Interviewer: The target is an archaeal thioredoxin-like fold domain-containing protein, possibly just one domain of it: MTIYLEVITSPNCPHSPRAVRLAQNVLKEMHGVAFQEVSMITSQGMQIAQAYGVNATPAIVLNGRISFVGVPAKKVLQKMLDEELKKETEKNSYFF

The starting binder is a nanobody: EVQLVESGGGLVQAGGSLRLSCVASGIGFDLDNMAWYRQPPGNERDWVATIEGDSTRYADSVKGRFTVSRDNAKNTLYLQMNSLEPEDTATYYCWDLRRHIWGQGTLVTVSS

Co-folded model of the target and the binder:
Amino acid sequence: MTIYLEVITSPNCPHSPRAVRLAQNVLKEMHGVAFQEVSMITSQGMQIAQAYGVNATPAIVLNGRISFVGVPAKKVLQKMLDEELKKETEKNSYFF
Amino acid sequence: EVQLVESGGGLVQAGGSLRLSCVASGIGFDLDNMAWYRQPPGNERDWVATIEGDSTRYADSVKGRFTVSRDNAKNTLYLQMNSLEPEDTATYYCWDLRRHIWGQGTLVTVSS
């Protein structure tokens, strides 16, 4: 099972690159997470940000829900990902 | 295997109405966090509406004319489209924001 981590960014936001680097670093130690940066500089990225209801960048979107706005601490991001992975495992086990 | 299948598209005159359906199939599926997108001919997909739990959000271009809803018992997402305009002509897709799954699309053509 794969959970989806998206970092919504904008080109003039100095904190957006920090959020992307943080996500990349955390994912070096984790499996089962697909990562994508979604930049609002493009029309498509703006459309995706609107669908999630993003009003400020960077935003951490986990399985289609905004989980954090800003740059979380590494341990906070790790905890959020671990909890979401547990939820996905429990859902799949429930339907075996 | 989880699948989304849209239906209800067709040819309609401006000012008319259509209701689109998106039927979800697969074990363990829910419709808690879903969106509608549309792709006008020759253009990128545009966000139309999101339903997340009991909350709904709409693109400005459709606000007041379109309504998203769902029936969890039927695993079906709906898009009610009223006061249709030629600019609403597009292939409409449902999107599962949690699972990142698209449907195949249903074509809506609005004529003058």

Where do they meet?

Designer: The site includes the target's helical residues Gln47, Gln50, Ala51, Tyr52, Glu84, Glu88, Lys91, Tyr94 and Phe95, strand residues Tyr4, Glu6, Gln36, Leu62 and Arg65, and loop residues Gly53, Asn63 and Gly64. Numbering is sequential along each chain, with no antibody scheme. Every structure and outcome here is a computer prediction, not a measurement.

Interviewer: The first step is p.Arg57Lys, in the binder's CDR2. What happens?

Designer: Predicted binding is much weaker. Arg57 hydrogen-bonds to the backbone of the target's Ala51 and Tyr52 and rests against Gly53, whereas the lysine variant has no reliable pose. Lysine keeps the charge, so arginine's flat, hydrogen-bonding head is probably what matters.

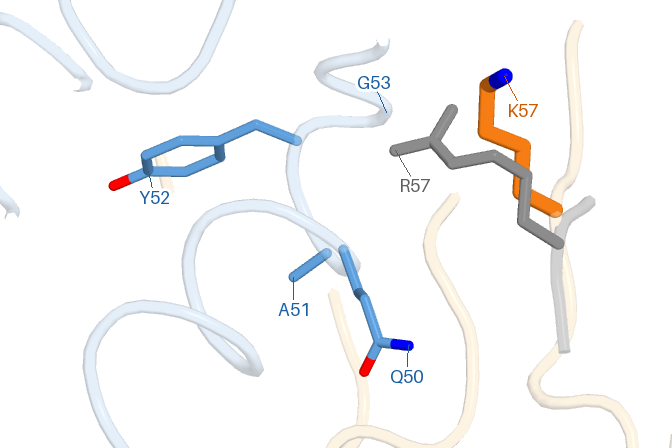
The p.Arg57Lys swap beside target Gln50, Ala51, Tyr52 and Gly53, with the old side chain gray, the new one orange and target residues blue. Throughout, dashed lines are the polar contacts of just the one model drawn; the text goes by what most predictions agree on, which may be fewer bonds.

Interviewer: Back on the starting design, what about p.Asp30Tyr, p.Thr50Ser, p.Arg57Tyr and p.His100Tyr together?

Designer: The set is computed to be highly unfavorable. Besides replacing Arg57, it disturbs Asp30's salt bridge to target Lys91, Thr50's hydrogen bond to the Ala51 backbone, and His100's contacts with Tyr4 and Glu6. No convincing pose emerges, and no single swap can be blamed.

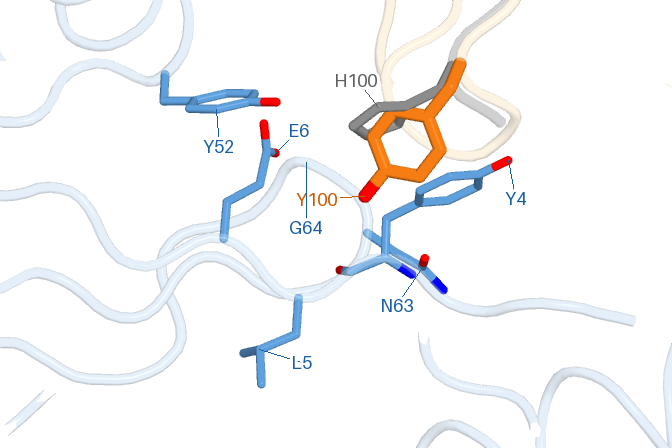
The p.His100Tyr swap laid onto the earlier pose, near target Tyr4, Glu6 and Tyr52.

Interviewer: And p.Thr50Phe, p.Leu97Phe, p.Arg98Lys and p.His100Arg?

Designer: That variant is predicted to bind far more weakly. In the starting CDR3, Leu97 lies against target Tyr52, while Arg98 touches Asn63 and pairs with Glu88. The phenylalanines may crowd the surface around Ala51 and Tyr52, but with an uncertain pose and several swaps, that is a guess.

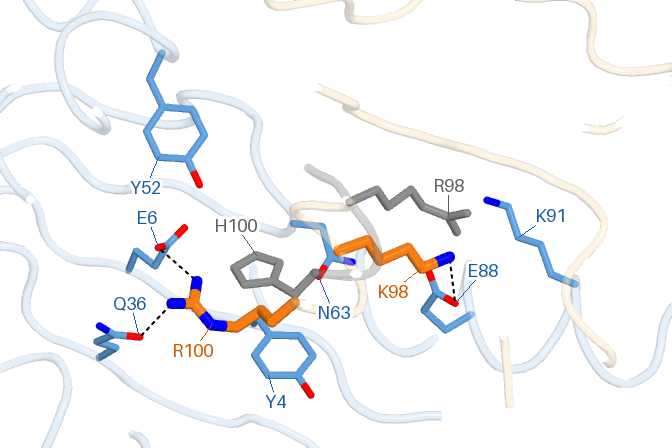
The p.Arg98Lys and p.His100Arg swaps, with target Tyr4, Glu6, Asn63 and Glu88.

Interviewer: How do p.Asp32Arg, p.Thr50Val, p.Arg98Tyr and p.Arg99His fare?

Designer: They are predicted to be very harmful, leaving no dependable pose. Binder Asp32 forms a salt bridge with target Arg65, so arginine there could turn attraction into repulsion. Valine lacks Thr50's hydroxyl, and tyrosine lacks Arg98's charge. Any relief from removing Arg99's positive charge near target Lys91 is evidently not enough.

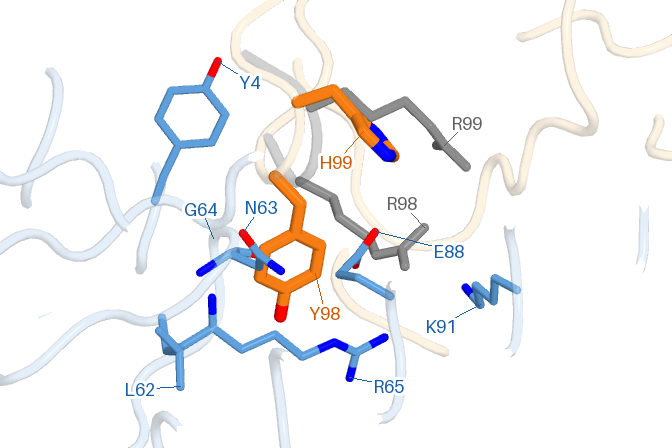
The p.Arg98Tyr and p.Arg99His swaps laid onto the earlier pose, near target Asn63, Glu88 and Lys91.

Interviewer: What comes of p.Gly28Pro, p.Thr50His, p.Glu52Tyr and p.Arg98Tyr?

Designer: Predicted binding is weaker, and the pose is again unsettled. Gly28, in CDR1, has no steady contact to lose, but Glu52 pairs with target Arg65 and Arg98 with Glu88. Tyrosines cannot make those salt bridges, which may contribute. The starting design is still the best design so far.

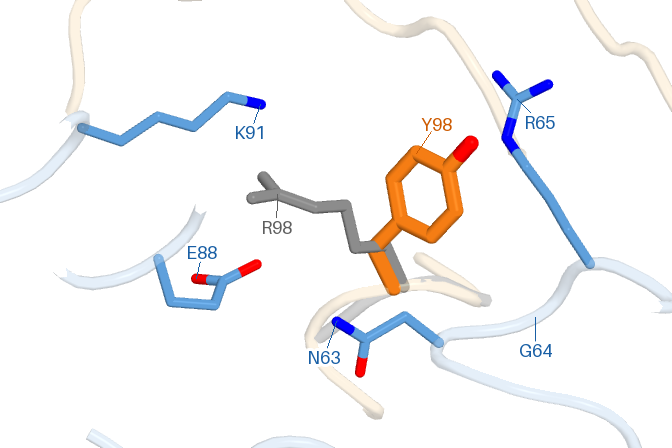
The p.Arg98Tyr swap laid onto the earlier pose, near target Asn63, Glu88 and Lys91.

Interviewer: What does p.Arg57Trp do on its own?

Designer: It is computed to be favorable. Where arginine bonds to the backbone of target Ala51 and Tyr52, tryptophan bonds to that of Gln50 and Ala51, and lies across Ala51, Tyr52 and Gly53. Elsewhere, binder Arg98 gains a salt bridge with Glu84. Both arginine and tryptophan offer a flat group with an NH donor, and the broader ring seems to cover this patch better. Trp57 is carried forward.

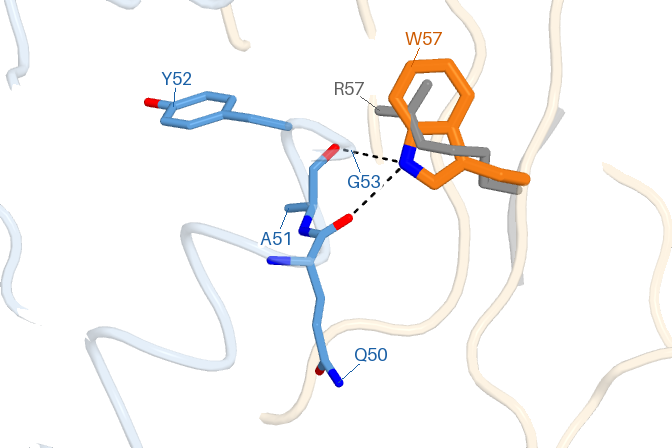
The p.Arg57Trp swap, with target Gln50, Ala51, Tyr52 and Gly53.

Interviewer: Building on that, what about p.Arg98His?

Designer: It is predicted to be harmless, with no gain either. Arg98 pairs with target Glu84 and Glu88 but sits near the like-charged Lys91. Histidine keeps the packing on Asn63 and hydrogen-bonds to Asn63 and Glu88. Those bonds and reduced repulsion may offset the lost salt bridges. Arg98 stays.

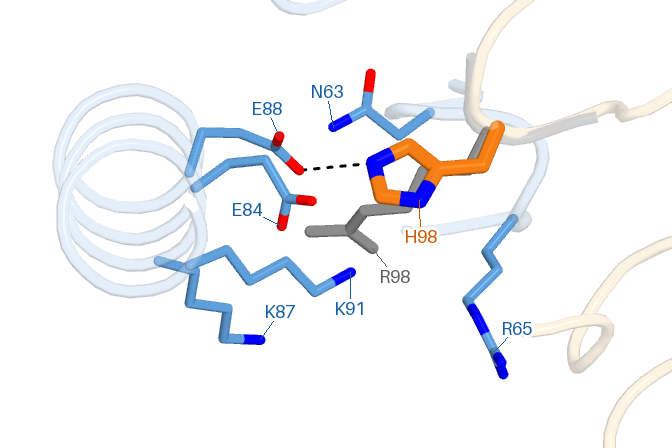
The p.Arg98His swap, with target Asn63, Glu84, Glu88 and Lys91.

Interviewer: And p.Gly28Ala?

Designer: Predicted binding is essentially unchanged. Glycine and alanine both merely graze target Phe95, so the extra methyl group appears to add little. The swap is not kept.

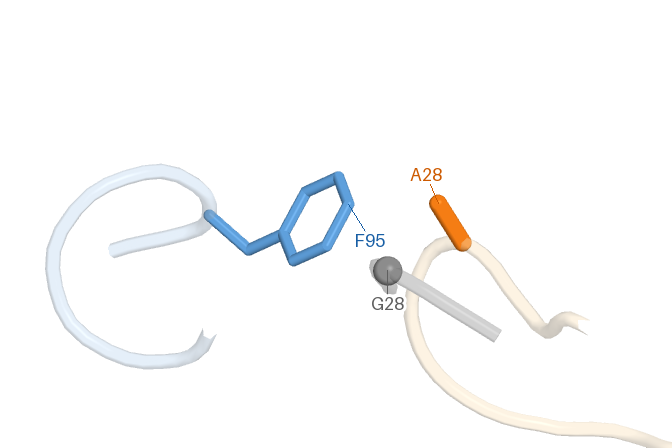
The p.Gly28Ala swap, with target Phe95.

Interviewer: The next step is p.Arg98Met.

Designer: This one is predicted to bind more weakly. Methionine still rests on target Asn63, but the salt bridges to Glu84 and Glu88 go, and new packing of framework Tyr37 on Ala51 does not compensate. Since histidine is tolerated, the position seems to need a polar contact with Glu88 more than a full charge.

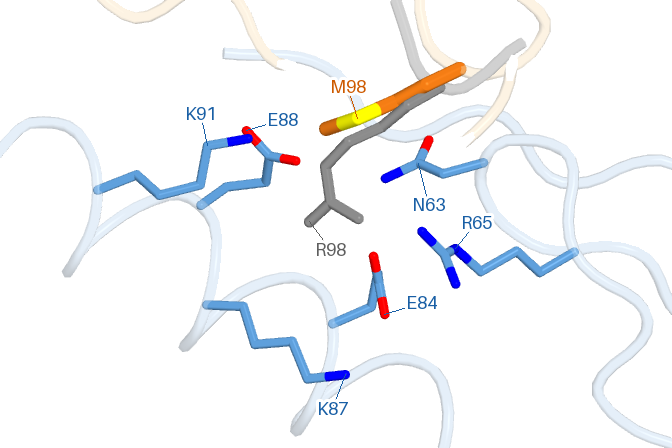
The p.Arg98Met swap, with target Asn63, Glu84, Glu88 and Lys91.

Interviewer: What about p.Gly28Gln, p.Glu52Ile, p.Leu97Asn and p.Arg98His?

Designer: Together they are computed to be strongly unfavorable, with no trustworthy pose. His98 is tolerated alone, so suspicion falls on the others. Isoleucine cannot replace Glu52's salt bridge to target Arg65, and asparagine is a polar stand-in for the leucine against Tyr52.

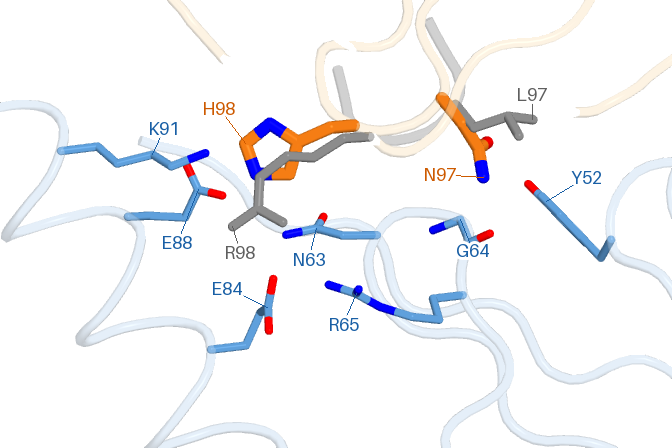
The p.Leu97Asn and p.Arg98His swaps laid onto the earlier pose, near target Tyr52, Asn63 and Glu88.

Interviewer: And p.Asp30His, p.Glu52Ile, p.Trp57Leu and p.His100Phe?

Designer: Predicted binding is far weaker, and the binder cannot be placed with confidence. Asp30 only brushes target Lys91 by now. The other swaps remove the acid facing Arg65, the ring over Ala51 to Gly53, and the hydrogen-bonding group at Glu6. Any of those losses could matter.

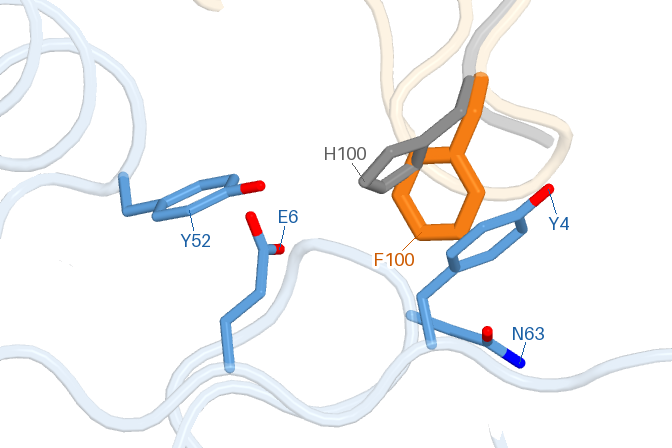
The p.His100Phe swap laid onto the earlier pose, near target Tyr4 and Glu6.

Interviewer: How does p.His100Arg fare by itself?

Designer: It is predicted to be helpful. This CDR3 position keeps its packing on target Tyr4, while the hydrogen bond to Glu6 becomes a salt bridge, which probably explains the gain. The same swap belongs to an unfavorable set earlier, showing how a group can hide a useful member. The best design so far now has Trp57 and Arg100.

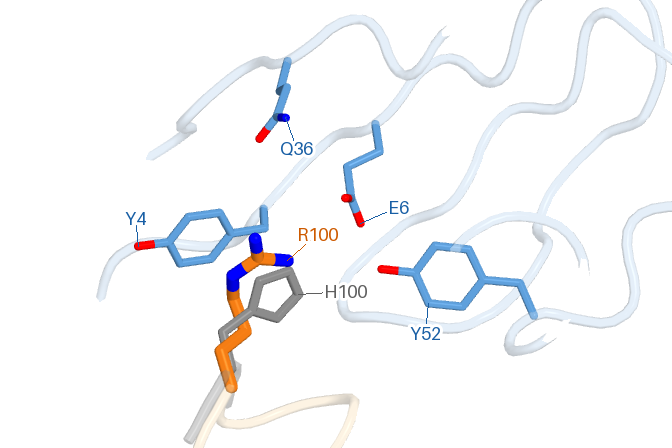
The p.His100Arg swap, with target Tyr4, Glu6, Gln36 and Tyr52.

Interviewer: From there, p.Glu52Phe?

Designer: The variant is predicted to bind much more weakly, and no firm pose remains. Binder Glu52 both packs against target Arg65 and pairs with its charge. An aromatic ring can stack on arginine in principle, but this position appears to need the acid, consistent with the sets containing tyrosine or isoleucine here.

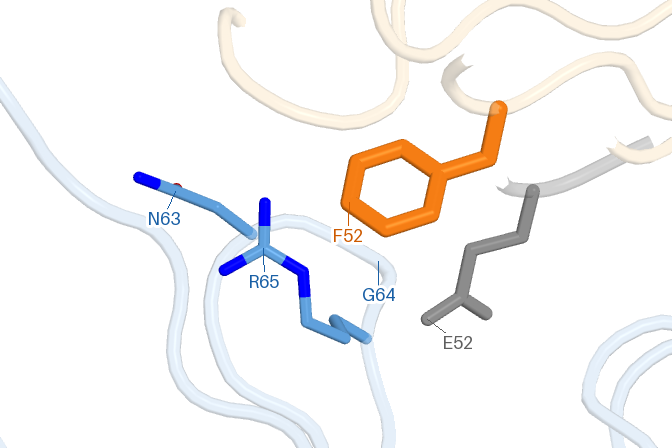
The p.Glu52Phe swap, with target Asn63, Gly64 and Arg65.

Interviewer: What about p.Asp32Glu, in CDR1?

Designer: It is computed to be neutral. Aspartate forms a salt bridge with target Arg65, while the longer glutamate hardly reaches a contact with it. That bridge may be dispensable while Glu52 is present. Asp32 stays.

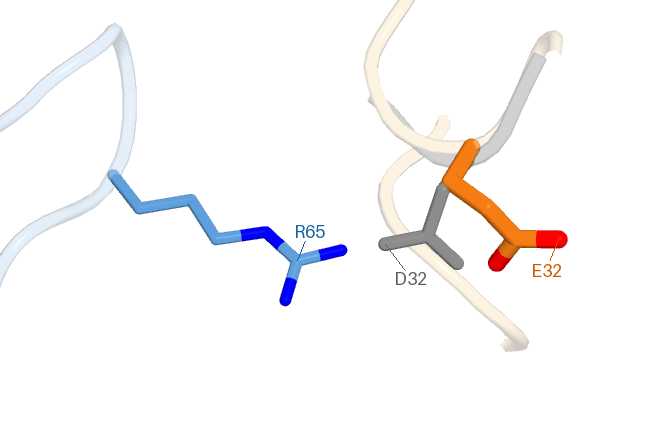
The p.Asp32Glu swap, with target Arg65.

Interviewer: And p.Arg98Lys alone?

Designer: Predicted binding holds about level. Lysine keeps the packing on target Asn63 and the salt bridge to Glu88, and is still near Lys91. The Glu84 bridge goes, as does binder Ile27's packing on Phe95. This again points to Glu88 as the important partner. The swap is not adopted.

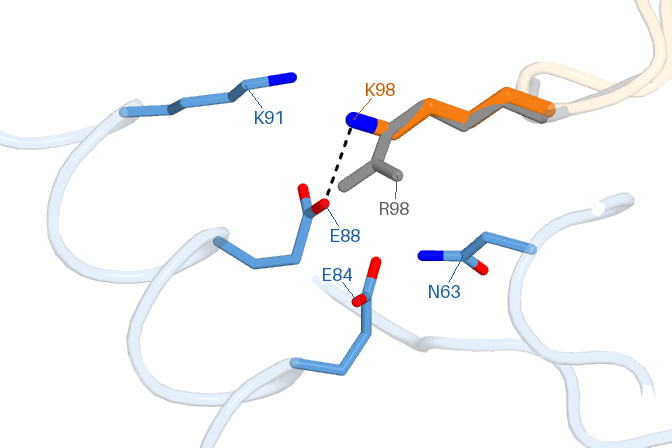
The p.Arg98Lys swap, with target Asn63, Glu84, Glu88 and Lys91.

Interviewer: What happens with p.Trp57Val?

Designer: It is predicted to be severely harmful, with no credible pose. Valine's small side chain cannot donate a hydrogen bond and presumably cannot span target Ala51, Tyr52 and Gly53 as tryptophan does. Hydrophobicity alone seems insufficient here.

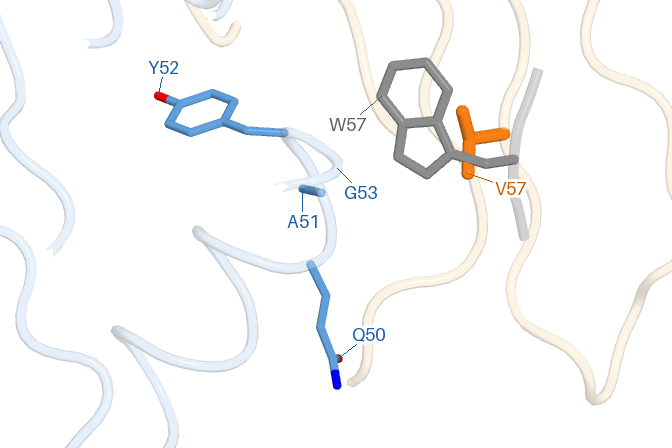
The p.Trp57Val swap, with target Gln50, Ala51, Tyr52 and Gly53.

Interviewer: And p.Gly28Ser, p.Asn33Arg, p.Glu52Asp and p.Arg98His together?

Designer: Predicted binding is stronger, and all of them are kept. Ser28 rests on target Tyr94, where glycine only skims Phe95. Arg33 trades asparagine's hydrogen bond to the Gly64 backbone for one to the Asn63 backbone, and packs against Arg65 despite their like charges. Asp52 preserves the salt bridge to Arg65 and, with Asp32, may ease that repulsion. His98 gives up arginine's salt bridges but touches Asn63 and Glu88, hydrogen-bonding to the latter. No single swap can take the credit.

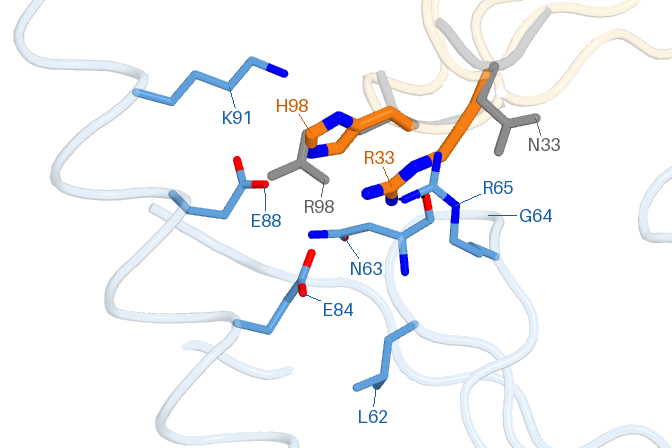
The p.Arg98His and p.Asn33Arg swaps, with target Asn63, Gly64, Arg65 and Glu88.

Interviewer: Where does that leave the design?

Designer: The best overall carries p.Gly28Ser, p.Asn33Arg, p.Glu52Asp, p.Arg57Trp, p.Arg98His and p.His100Arg. It is predicted to bind far more tightly than the start, with a confidently modelled interface. Its sequence is: EVQLVESGGGLVQAGGSLRLSCVASGISFDLDRMAWYRQPPGNERDWVATIDGDSTWYADSVKGRFTVSRDNAKNTLYLQMNSLEPEDTATYYCWDLHRRIWGQGTLVTVSS

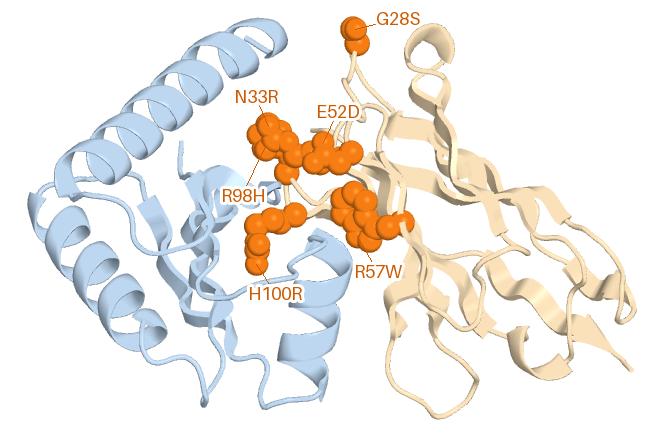
The whole final complex, with the target pale blue, the binder pale orange and side chains that differ from the start as orange spheres.

Interviewer: So what does this target want from a binder?

Designer: The predictions favor a broad, flat hydrogen-bond donor at binder position 57, with tryptophan the best tried, over the target's Gln50 to Gly53. They favor an acid at 52 facing Arg65, and arginine at 100 against Tyr4 and Glu6. Position 98 accepts arginine, lysine or histidine, each making a polar contact with Glu88.

Framework Trp47, Thr50 and Leu97 keep their contacts around the target's Gln47 to Tyr52, though none is tested alone. Ser28 and Arg33 are supported only as part of a group, and position 32 tolerates either acid.

The predictions argue against lysine or valine at 57, phenylalanine in place of the acid at 52, and methionine at 98. Every set that changes Thr50 or Leu97 is also computed to be unfavorable, so those positions call for caution.